Interviewer: A phenylalanine sits beside a proline in a loop of our target, acylphosphatase from Halobacillus, and an antibody Fv is modelled against it.

The target sequence is: MPRKHLVFHGRVQGVGFRATAQSLAKQHSLTGWVKNKEDGTVELEAEGDDQALQSFYEEIKDGPSPFIKIETIDEQHYEDEKGHRKFKVLY

The starting antibody is: VH: QVQLVQSGAEVKKPGASVKVSCKAFGYTSLVYTMHWVRQAPGQGLEWVGWIYFLLGDTRYAQKFQGRVTMTRDTSISTAYMELSRLRSDDTAVYYCARSRTSRGMGMDSWGQGTMVTVSS VL: DIQMTQSPSSVSASVGDRVTIACQASQYISNYLNWYQQRPGKAPQLLIYKASNLQSGVPSRFSGSGSGTDFTLTINSLQPEDFATYYCQQGYSMRLTFGGGTKLEIK

Predicted structure:
Amino acid sequence: MPRKHLVFHGRVQGVGFRATAQSLAKQHSLTGWVKNKEDGTVELEAEGDDQALQSFYEEIKDGPSPFIKIETIDEQHYEDEKGHRKFKVLY
Amino acid sequence: QVQLVQSGAEVKKPGASVKVSCKAFGYTSLVYTMHWVRQAPGQGLEWVGWIYFLLGDTRYAQKFQGRVTMTRDTSISTAYMELSRLRSDDTAVYYCARSRTSRGMGMDSWGQGTMVTVSS
Amino acid sequence: DIQMTQSPSSVSASVGDRVTIACQASQYISNYLNWYQQRPGKAPQLLIYKASNLQSGVPSRFSGSGSGTDFTLTINSLQPEDFATYYCQQGYSMRLTFGGGTKLEIK
Repeated sequence: MPRKHLVFHGRVQGVGFRATAQSLAKQHSLTGWVKNKEDGTVELEAEGDDQALQSFYEEIKDGPSPFIKIETIDEQHYEDEKGHRKFKVLY
Repeated sequence: QVQLVQSGAEVKKPGASVKVSCKAFGYTSLVYTMHWVRQAPGQGLEWVGWIYFLLGDTRYAQKFQGRVTMTRDTSISTAYMELSRLRSDDTAVYYCARSRTSRGMGMDSWGQGTMVTVSS
Repeated sequence: DIQMTQSPSSVSASVGDRVTIACQASQYISNYLNWYQQRPGKAPQLLIYKASNLQSGVPSRFSGSGSGTDFTLTINSLQPEDFATYYCQQGYSMRLTFGGGTKLEIK
């Protein structure tokens, strides 16, 4: 199963990003995690079907909440999985 | 494919409150914005406010601040708008309308409207 | 709040005509401008989002253009079902506003 690793820059913390991302990931049947980083970014990893990953990426890139302002995204795409079993919010 | 169904018409006296409901059918996501838009007889559209359905955060038009409360119940896919201290110029059709949450997206699904009449 | 000014407030036209409706914002709104059609007795329907994107199911005779403060909706070759009221709406601010509407009537 493919996976994507994403780091979101902008107004992304304290604005419901992690909860929104988890809801979208579950909607697409993706597993992985999302967390706030100390540098003010949000880090996310998702695994699943390649089309589901792309659809999720396009939705979250489009600004999934009226309070979130994404300025840039650091994206890495991998063909191997880490075997995540659910989509978690990490702290 | 999304369908929004609103509660029935209401007749109220000045000073009362009204609560209008809007139930969503055909949804697979909680990640959307529900707007409330009203239209007085023979008049244009007036935005009342929105609620982010997943998390319940709200924004209201300035003229309704302090008189309107928007809530939702995610378990039954229903949004609510309550308007208090009604007056005759609140007489209007009240629509719920959905948009995607990204900035600048349009209201792509609309309820049938709920007539609210405020008369003594 | 951002004020939206539509012009004209009404227009009379014939089937087959080309009509242009203008919308002006009181301040910069990028391309965050949406257009709606409302037929008599019906709820509004989205036509154009983000200034120029045609909503799914909307006929290609509708088009939108503009950015910043000045926007237009164009209807090519009017059809009988196009006689309605048209509204613009800005989505730049967290507090949305509509234009006053433009009523398109049969001549």

How do they meet?

Designer: Heavy-chain W50 and light-chain M94 lie against that target pair, P66 and F67, while other heavy-chain residues reach the helix bearing T20 and Q27. Numbering is sequential along each chain, not an antibody scheme. Every structure and outcome here is computed, and none comes from a binding measurement.

Interviewer: What does heavy-chain T101L do?

Designer: It is predicted to weaken binding greatly. This CDR-H3 threonine hydrogen-bonds to the target's P64 backbone and touches P66. Leucine's side chain cannot make that bond, and no reliable complex emerges.

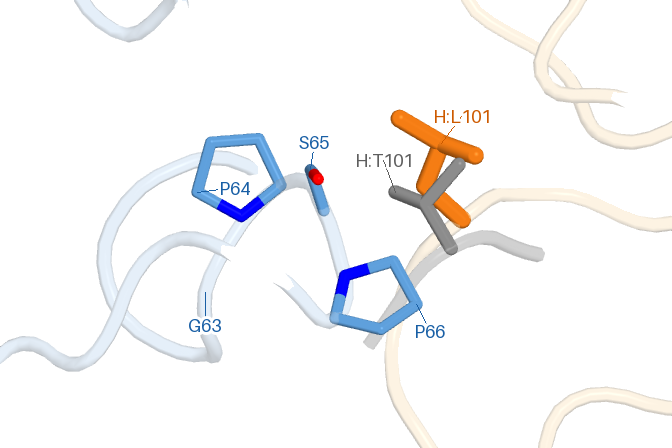
Heavy-chain T101L beside target P64 and P66, with the old side chain gray, the new one orange and target residues blue. The close-ups each come from a single predicted structure, whose polar contacts are dashed; some don't hold up in repeat predictions, and the text doesn't count them.

Interviewer: And heavy-chain S29R, Y52W, L55G and R100K together?

Designer: A large loss of binding is predicted. The replacements remove side chains that hydrogen-bond to target Q27 and T20 and cover G16. The antibody's placement becomes uncertain, and no single replacement can be blamed.

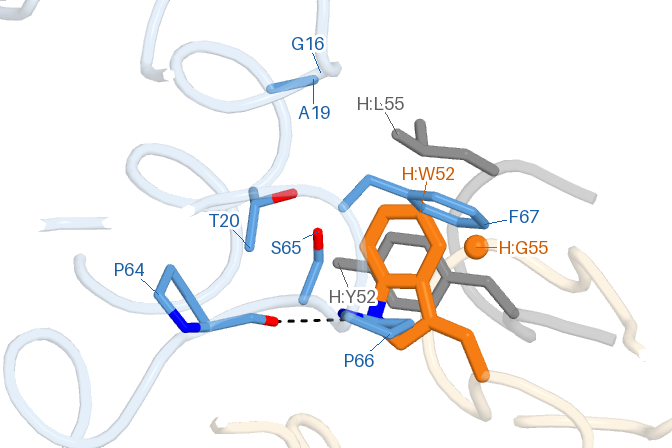
Heavy-chain Y52W and L55G near target G16, T20 and S65.

Interviewer: What about heavy-chain W50R?

Designer: That is predicted to weaken binding sharply. The CDR-H2 tryptophan rests on target P66 and F67, whereas the arginine variant finds no convincing fit. Those nonpolar rings probably prefer a broad aromatic face to a flexible, charged partner.

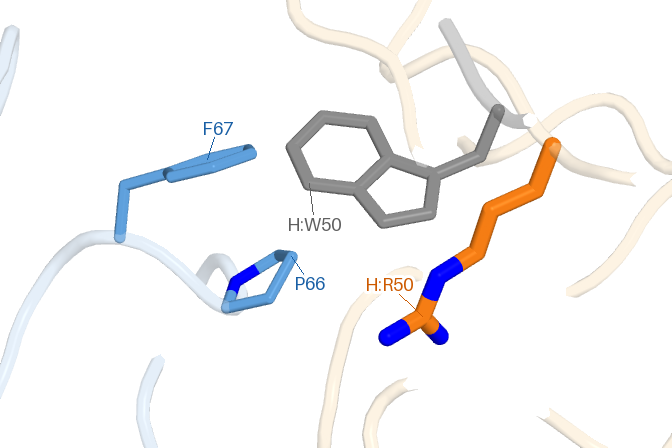
Heavy-chain W50R beside target P66 and F67.

Interviewer: Suppose the step is heavy-chain Y52R, D57G, R59N and T101S.

Designer: Binding is predicted to weaken greatly. Heavy-chain D57 and R59 originally flank target F67, while heavy-chain Y52 and T101 supply hydrogen bonds. Shortening the flanking residues may uncover F67, but the new arrangement is too uncertain to tell.

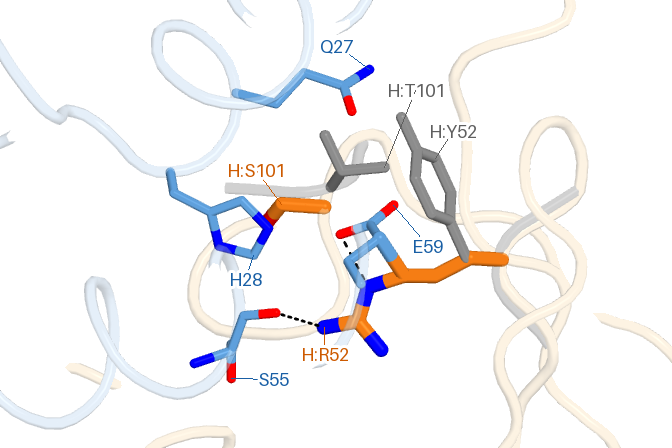
Heavy-chain Y52R and T101S near target Q27, H28 and E59, with the old binder overlaid on the new pose.

Interviewer: How does heavy-chain Y52F fare alone?

Designer: Predicted binding is essentially unchanged. Removing the hydroxyl costs the hydrogen bond to target T20, but the ring stays against S65 and adds P66. The hydroxyl therefore looks dispensable. Without a gain, the parent sequence, our best so far, stays as it is.

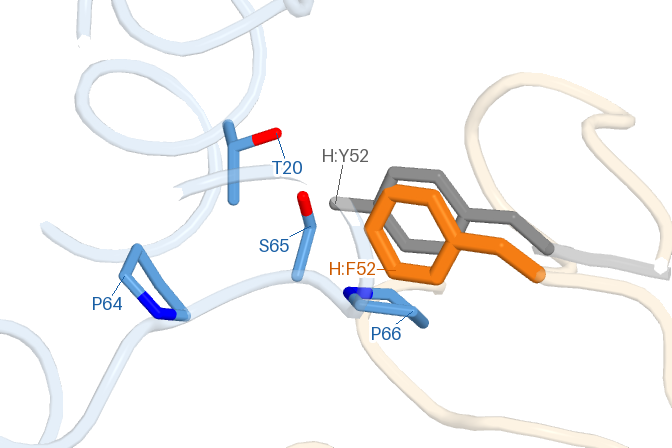
Heavy-chain Y52F among target T20, S65 and P66.

Interviewer: What of heavy-chain L55F, D57N, T101E and S102L?

Designer: They are predicted to weaken binding severely. The original residues meet target G16, F67, P64 and D62, and the variant has no dependable placement. Glutamate may be unwelcome near the acidic D62, though this step doesn't isolate it.

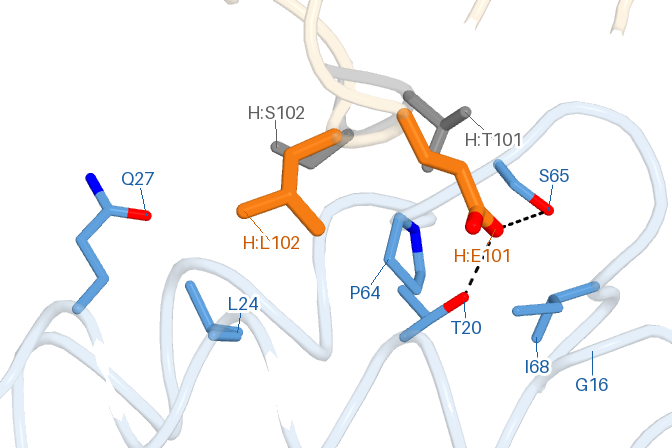
Heavy-chain T101E and S102L near target T20, L24 and P64, with the old binder overlaid on the new pose.

Interviewer: And heavy-chain S29Y, L54H and D57I?

Designer: Much weaker binding is predicted. The serine bonding to target Q27 becomes bulky, the leucine against T20 and S23 turns polar, and the aspartate beside F67 turns nonpolar. The new contacts are too doubtful to show which matters.

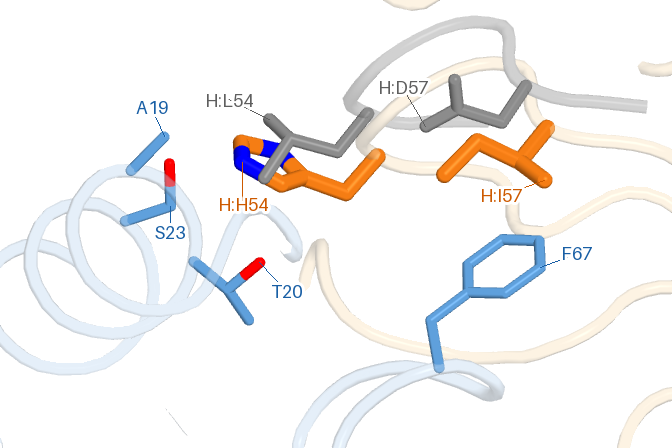
Heavy-chain L54H and D57I near target T20, S23 and F67.

Interviewer: What happens with heavy-chain R100K by itself?

Designer: It leaves predicted binding about level. Arginine only grazes target E59 here, and lysine makes no lasting contact, so there seems little to lose. The parent sequence stands.

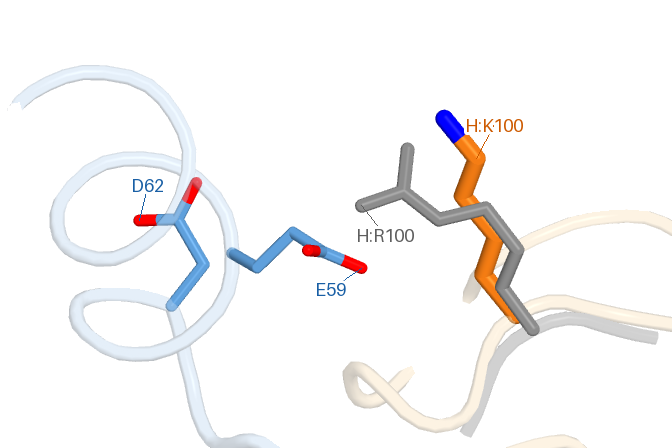
Heavy-chain R100K near target E59 and D62.

Interviewer: And heavy-chain S102H?

Designer: This replacement is predicted to strengthen binding. Both side chains lie against target D62, so the contacts don't explain the gain. Histidine enters the parent sequence.

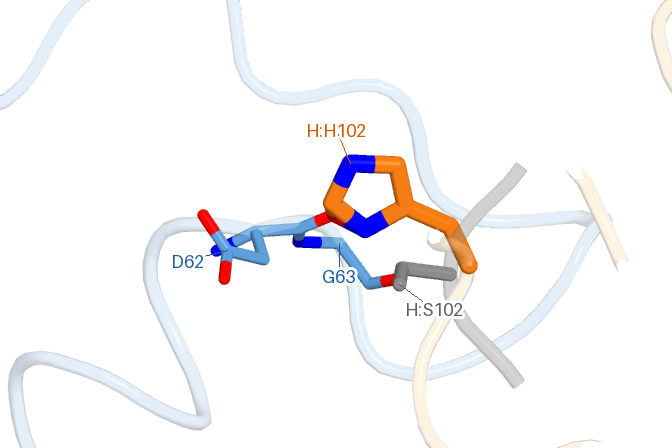
Heavy-chain S102H beside target D62 and G63.

Interviewer: From there, what do heavy-chain S29G, Y52F, T101P and H102S do?

Designer: Together they are predicted to strengthen binding. Proline nestles against target E59 as well as P64, and the restored serine hydrogen-bonds to the E59 and D62 backbones. Phenylalanine again trades the T20 bond for contact with P66. Glycine gives up the bond to target Q27, but the heavy-chain L30 backbone supplies one. Proline may hold CDR-H3 in a suitable shape, though the credit belongs to the group, and all four carry forward.

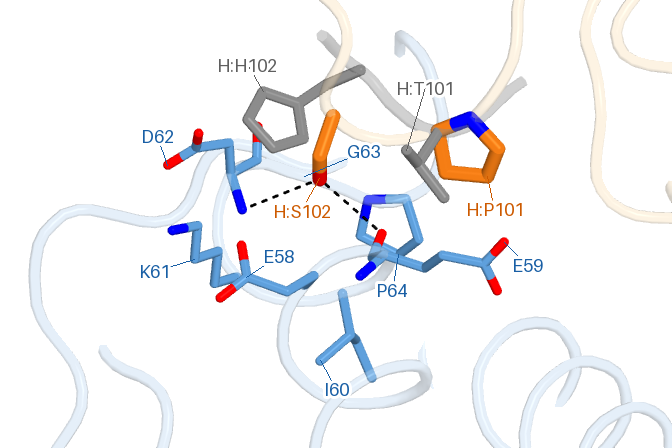
Heavy-chain H102S and T101P near target E59, D62 and P64, with the old binder overlaid on the new pose.

Interviewer: What about heavy-chain D57E and R100K with light-chain Y32K?

Designer: No real change in binding is predicted. Glutamate keeps the contact with target F67, and heavy-chain V31 gains P64. However, the salt bridge that heavy-chain R100 now makes with target E59 disappears, as do hydrogen bonds from heavy-chain L30 and S102. The light-chain replacement loses a faint touch on target D62. None is kept.

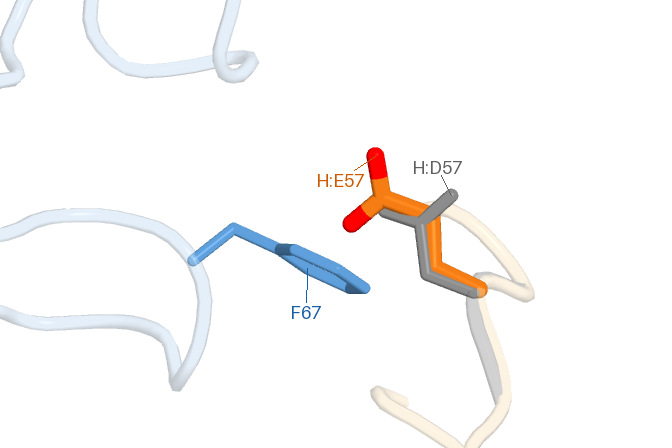
Heavy-chain D57E beside target F67.

Interviewer: And heavy-chain F52V, D57G, P101A and S102G?

Designer: This step is predicted to weaken binding greatly. Valine touches target P66 and F67 but leaves S65, heavy-chain G57 hardly reaches F67, and alanine keeps P64 but loses E59. Heavy-chain G102 bonds to the target's G63 backbone in place of E59 and D62. Four smaller residues probably fill the interface less well.

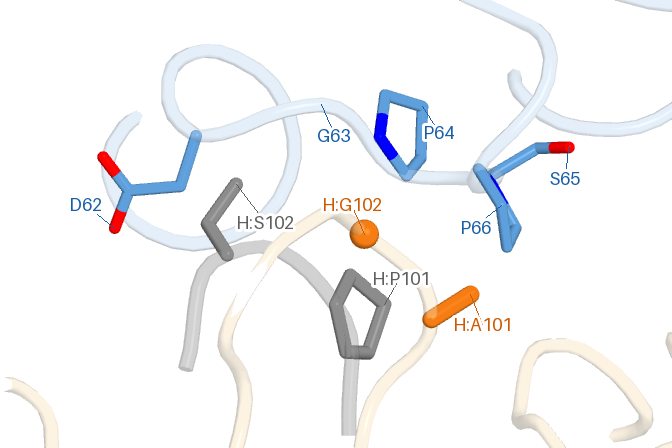
Heavy-chain S102G and P101A near target D62, G63 and P64, with the old binder overlaid on the new pose.

Interviewer: What does heavy-chain R100K do alone in this parent sequence?

Designer: Here it is predicted to weaken binding. Lysine fails to keep arginine's salt bridge to target E59, and heavy-chain S102 loses its packing against E59 and its bond to the D62 backbone. The same replacement is neutral in the starting antibody, so arginine's reach and forked tip apparently matter once the bridge exists. Arginine stays.

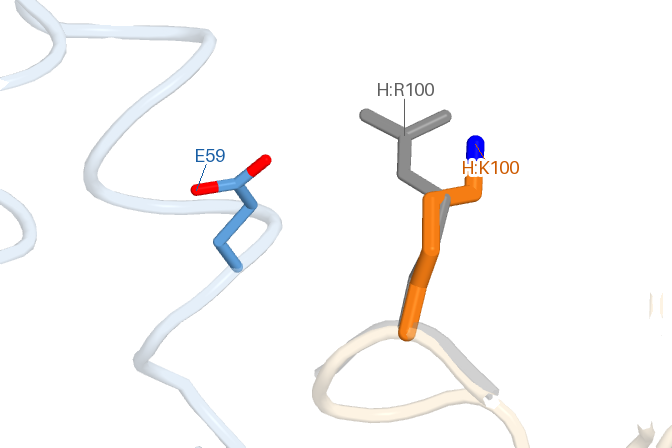
Heavy-chain R100K beside target E59.

Interviewer: How about heavy-chain Y27H, G29S, W50R and S102Q?

Designer: Predicted binding falls steeply. The tryptophan on target P66 and F67 goes, along with the serine bonded to E59 and D62, and no trustworthy arrangement results. The two CDR-H1 positions only brush target Q27 beforehand. W50R is a likely contributor, given its effect alone.

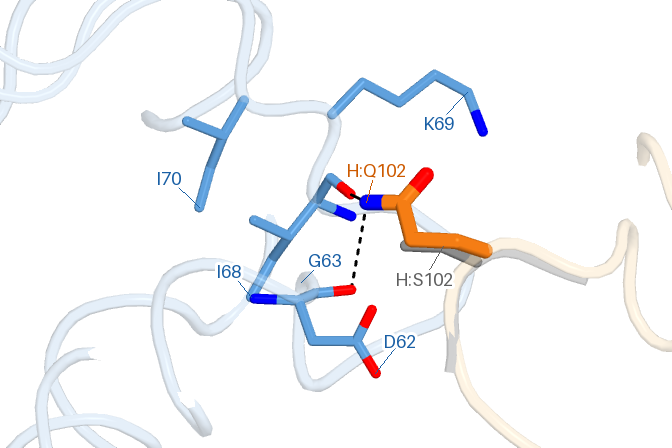
Heavy-chain S102Q near target D62, G63 and I68, with the old binder overlaid on the new pose.

Interviewer: And heavy-chain L54Y, D57E and S102F?

Designer: They are predicted to weaken binding by a wide margin. The antibody shifts, with phenylalanine lodging among target T20, L24 and I60 and serine's hydrogen bonds gone. Tyrosine meets G16 and A19 instead of T20 and S23, glutamate leaves F67, and heavy-chain V31 loses target S23 and L24. The bulkier rings may gain contacts at the expense of the overall fit.

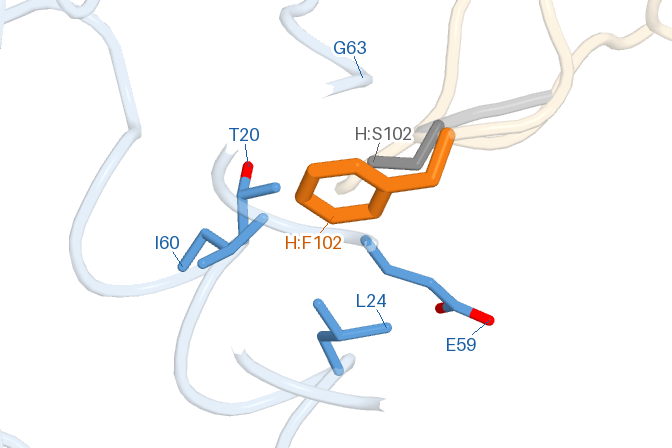
Heavy-chain S102F among target T20, L24, E59 and I60, with the old binder overlaid on the new pose.

Interviewer: What follows from heavy-chain L55F and D57E with light-chain Y32K?

Designer: Binding is predicted to strengthen. Phenylalanine extends leucine's contact with target G16 to A19, small residues that plausibly leave room for a flat ring. Glutamate stays on F67, and lysine has no stable partner. Heavy-chain Y27, V31 and F52 gain contacts with target Q27, P64 and F67 respectively, although the backbone hydrogen bonds involving heavy-chain L30 and S102 go. L55F is a tempting explanation, but it is never tested alone. All three are kept.

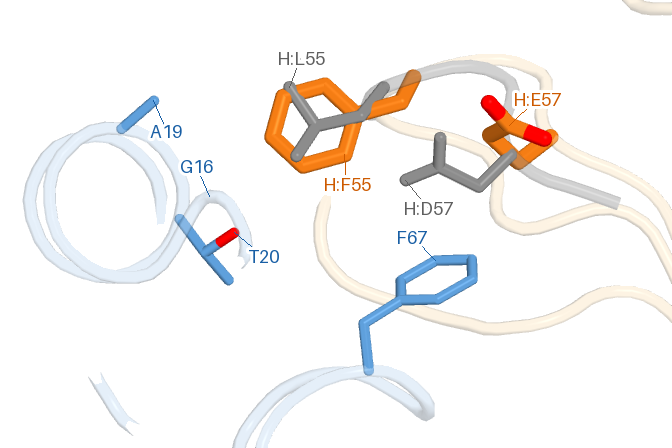
Heavy-chain L55F and D57E near target G16, A19 and F67.

Interviewer: Which design comes out best overall?

Designer: That one, with predicted binding far stronger than at the start. It carries heavy-chain S29G, Y52F, L55F, D57E and T101P, plus light-chain Y32K.

Its sequence is: VH: QVQLVQSGAEVKKPGASVKVSCKAFGYTGLVYTMHWVRQAPGQGLEWVGWIFFLFGETRYAQKFQGRVTMTRDTSISTAYMELSRLRSDDTAVYYCARSRPSRGMGMDSWGQGTMVTVSS VL: DIQMTQSPSSVSASVGDRVTIACQASQYISNKLNWYQQRPGKAPQLLIYKASNLQSGVPSRFSGSGSGTDFTLTINSLQPEDFATYYCQQGYSMRLTFGGGTKLEIK

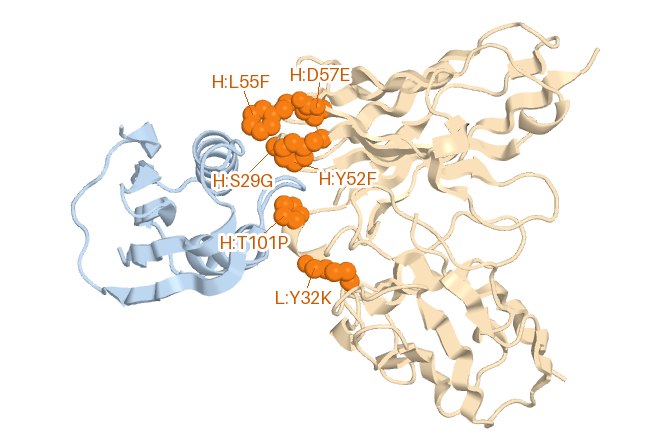
The final complex, with the target pale blue, the binder pale orange and side chains that differ from the start as orange spheres.

Interviewer: So what does this target want from a binder?

Designer: The predictions favor a nonpolar cradle for target P66 and F67, built from heavy-chain W50, F52 and M105 and light-chain M94. Tyrosine also serves at heavy-chain 52, and aspartate or glutamate at 57 can flank F67. Along the target stretch from G16 to L24, they favor hydrophobic heavy-chain V31, L54 and F55, with heavy-chain Y27 hydrogen-bonding to target Q27 beyond it.

At the acidic patch, heavy-chain R100 pairs with target E59, and light-chain K50 with D62. Heavy-chain P101 fits against target E59 and P64, and heavy-chain S102 hydrogen-bonds to E59, though histidine does better than serine in the starting loop.

The predictions disfavor arginine at heavy-chain 50, leucine at 101, and lysine at 100 once the salt bridge forms. Less certainly, because those replacements come in groups, they argue against shrinking several contact residues at once or putting large rings at heavy-chain 54 and 102 together.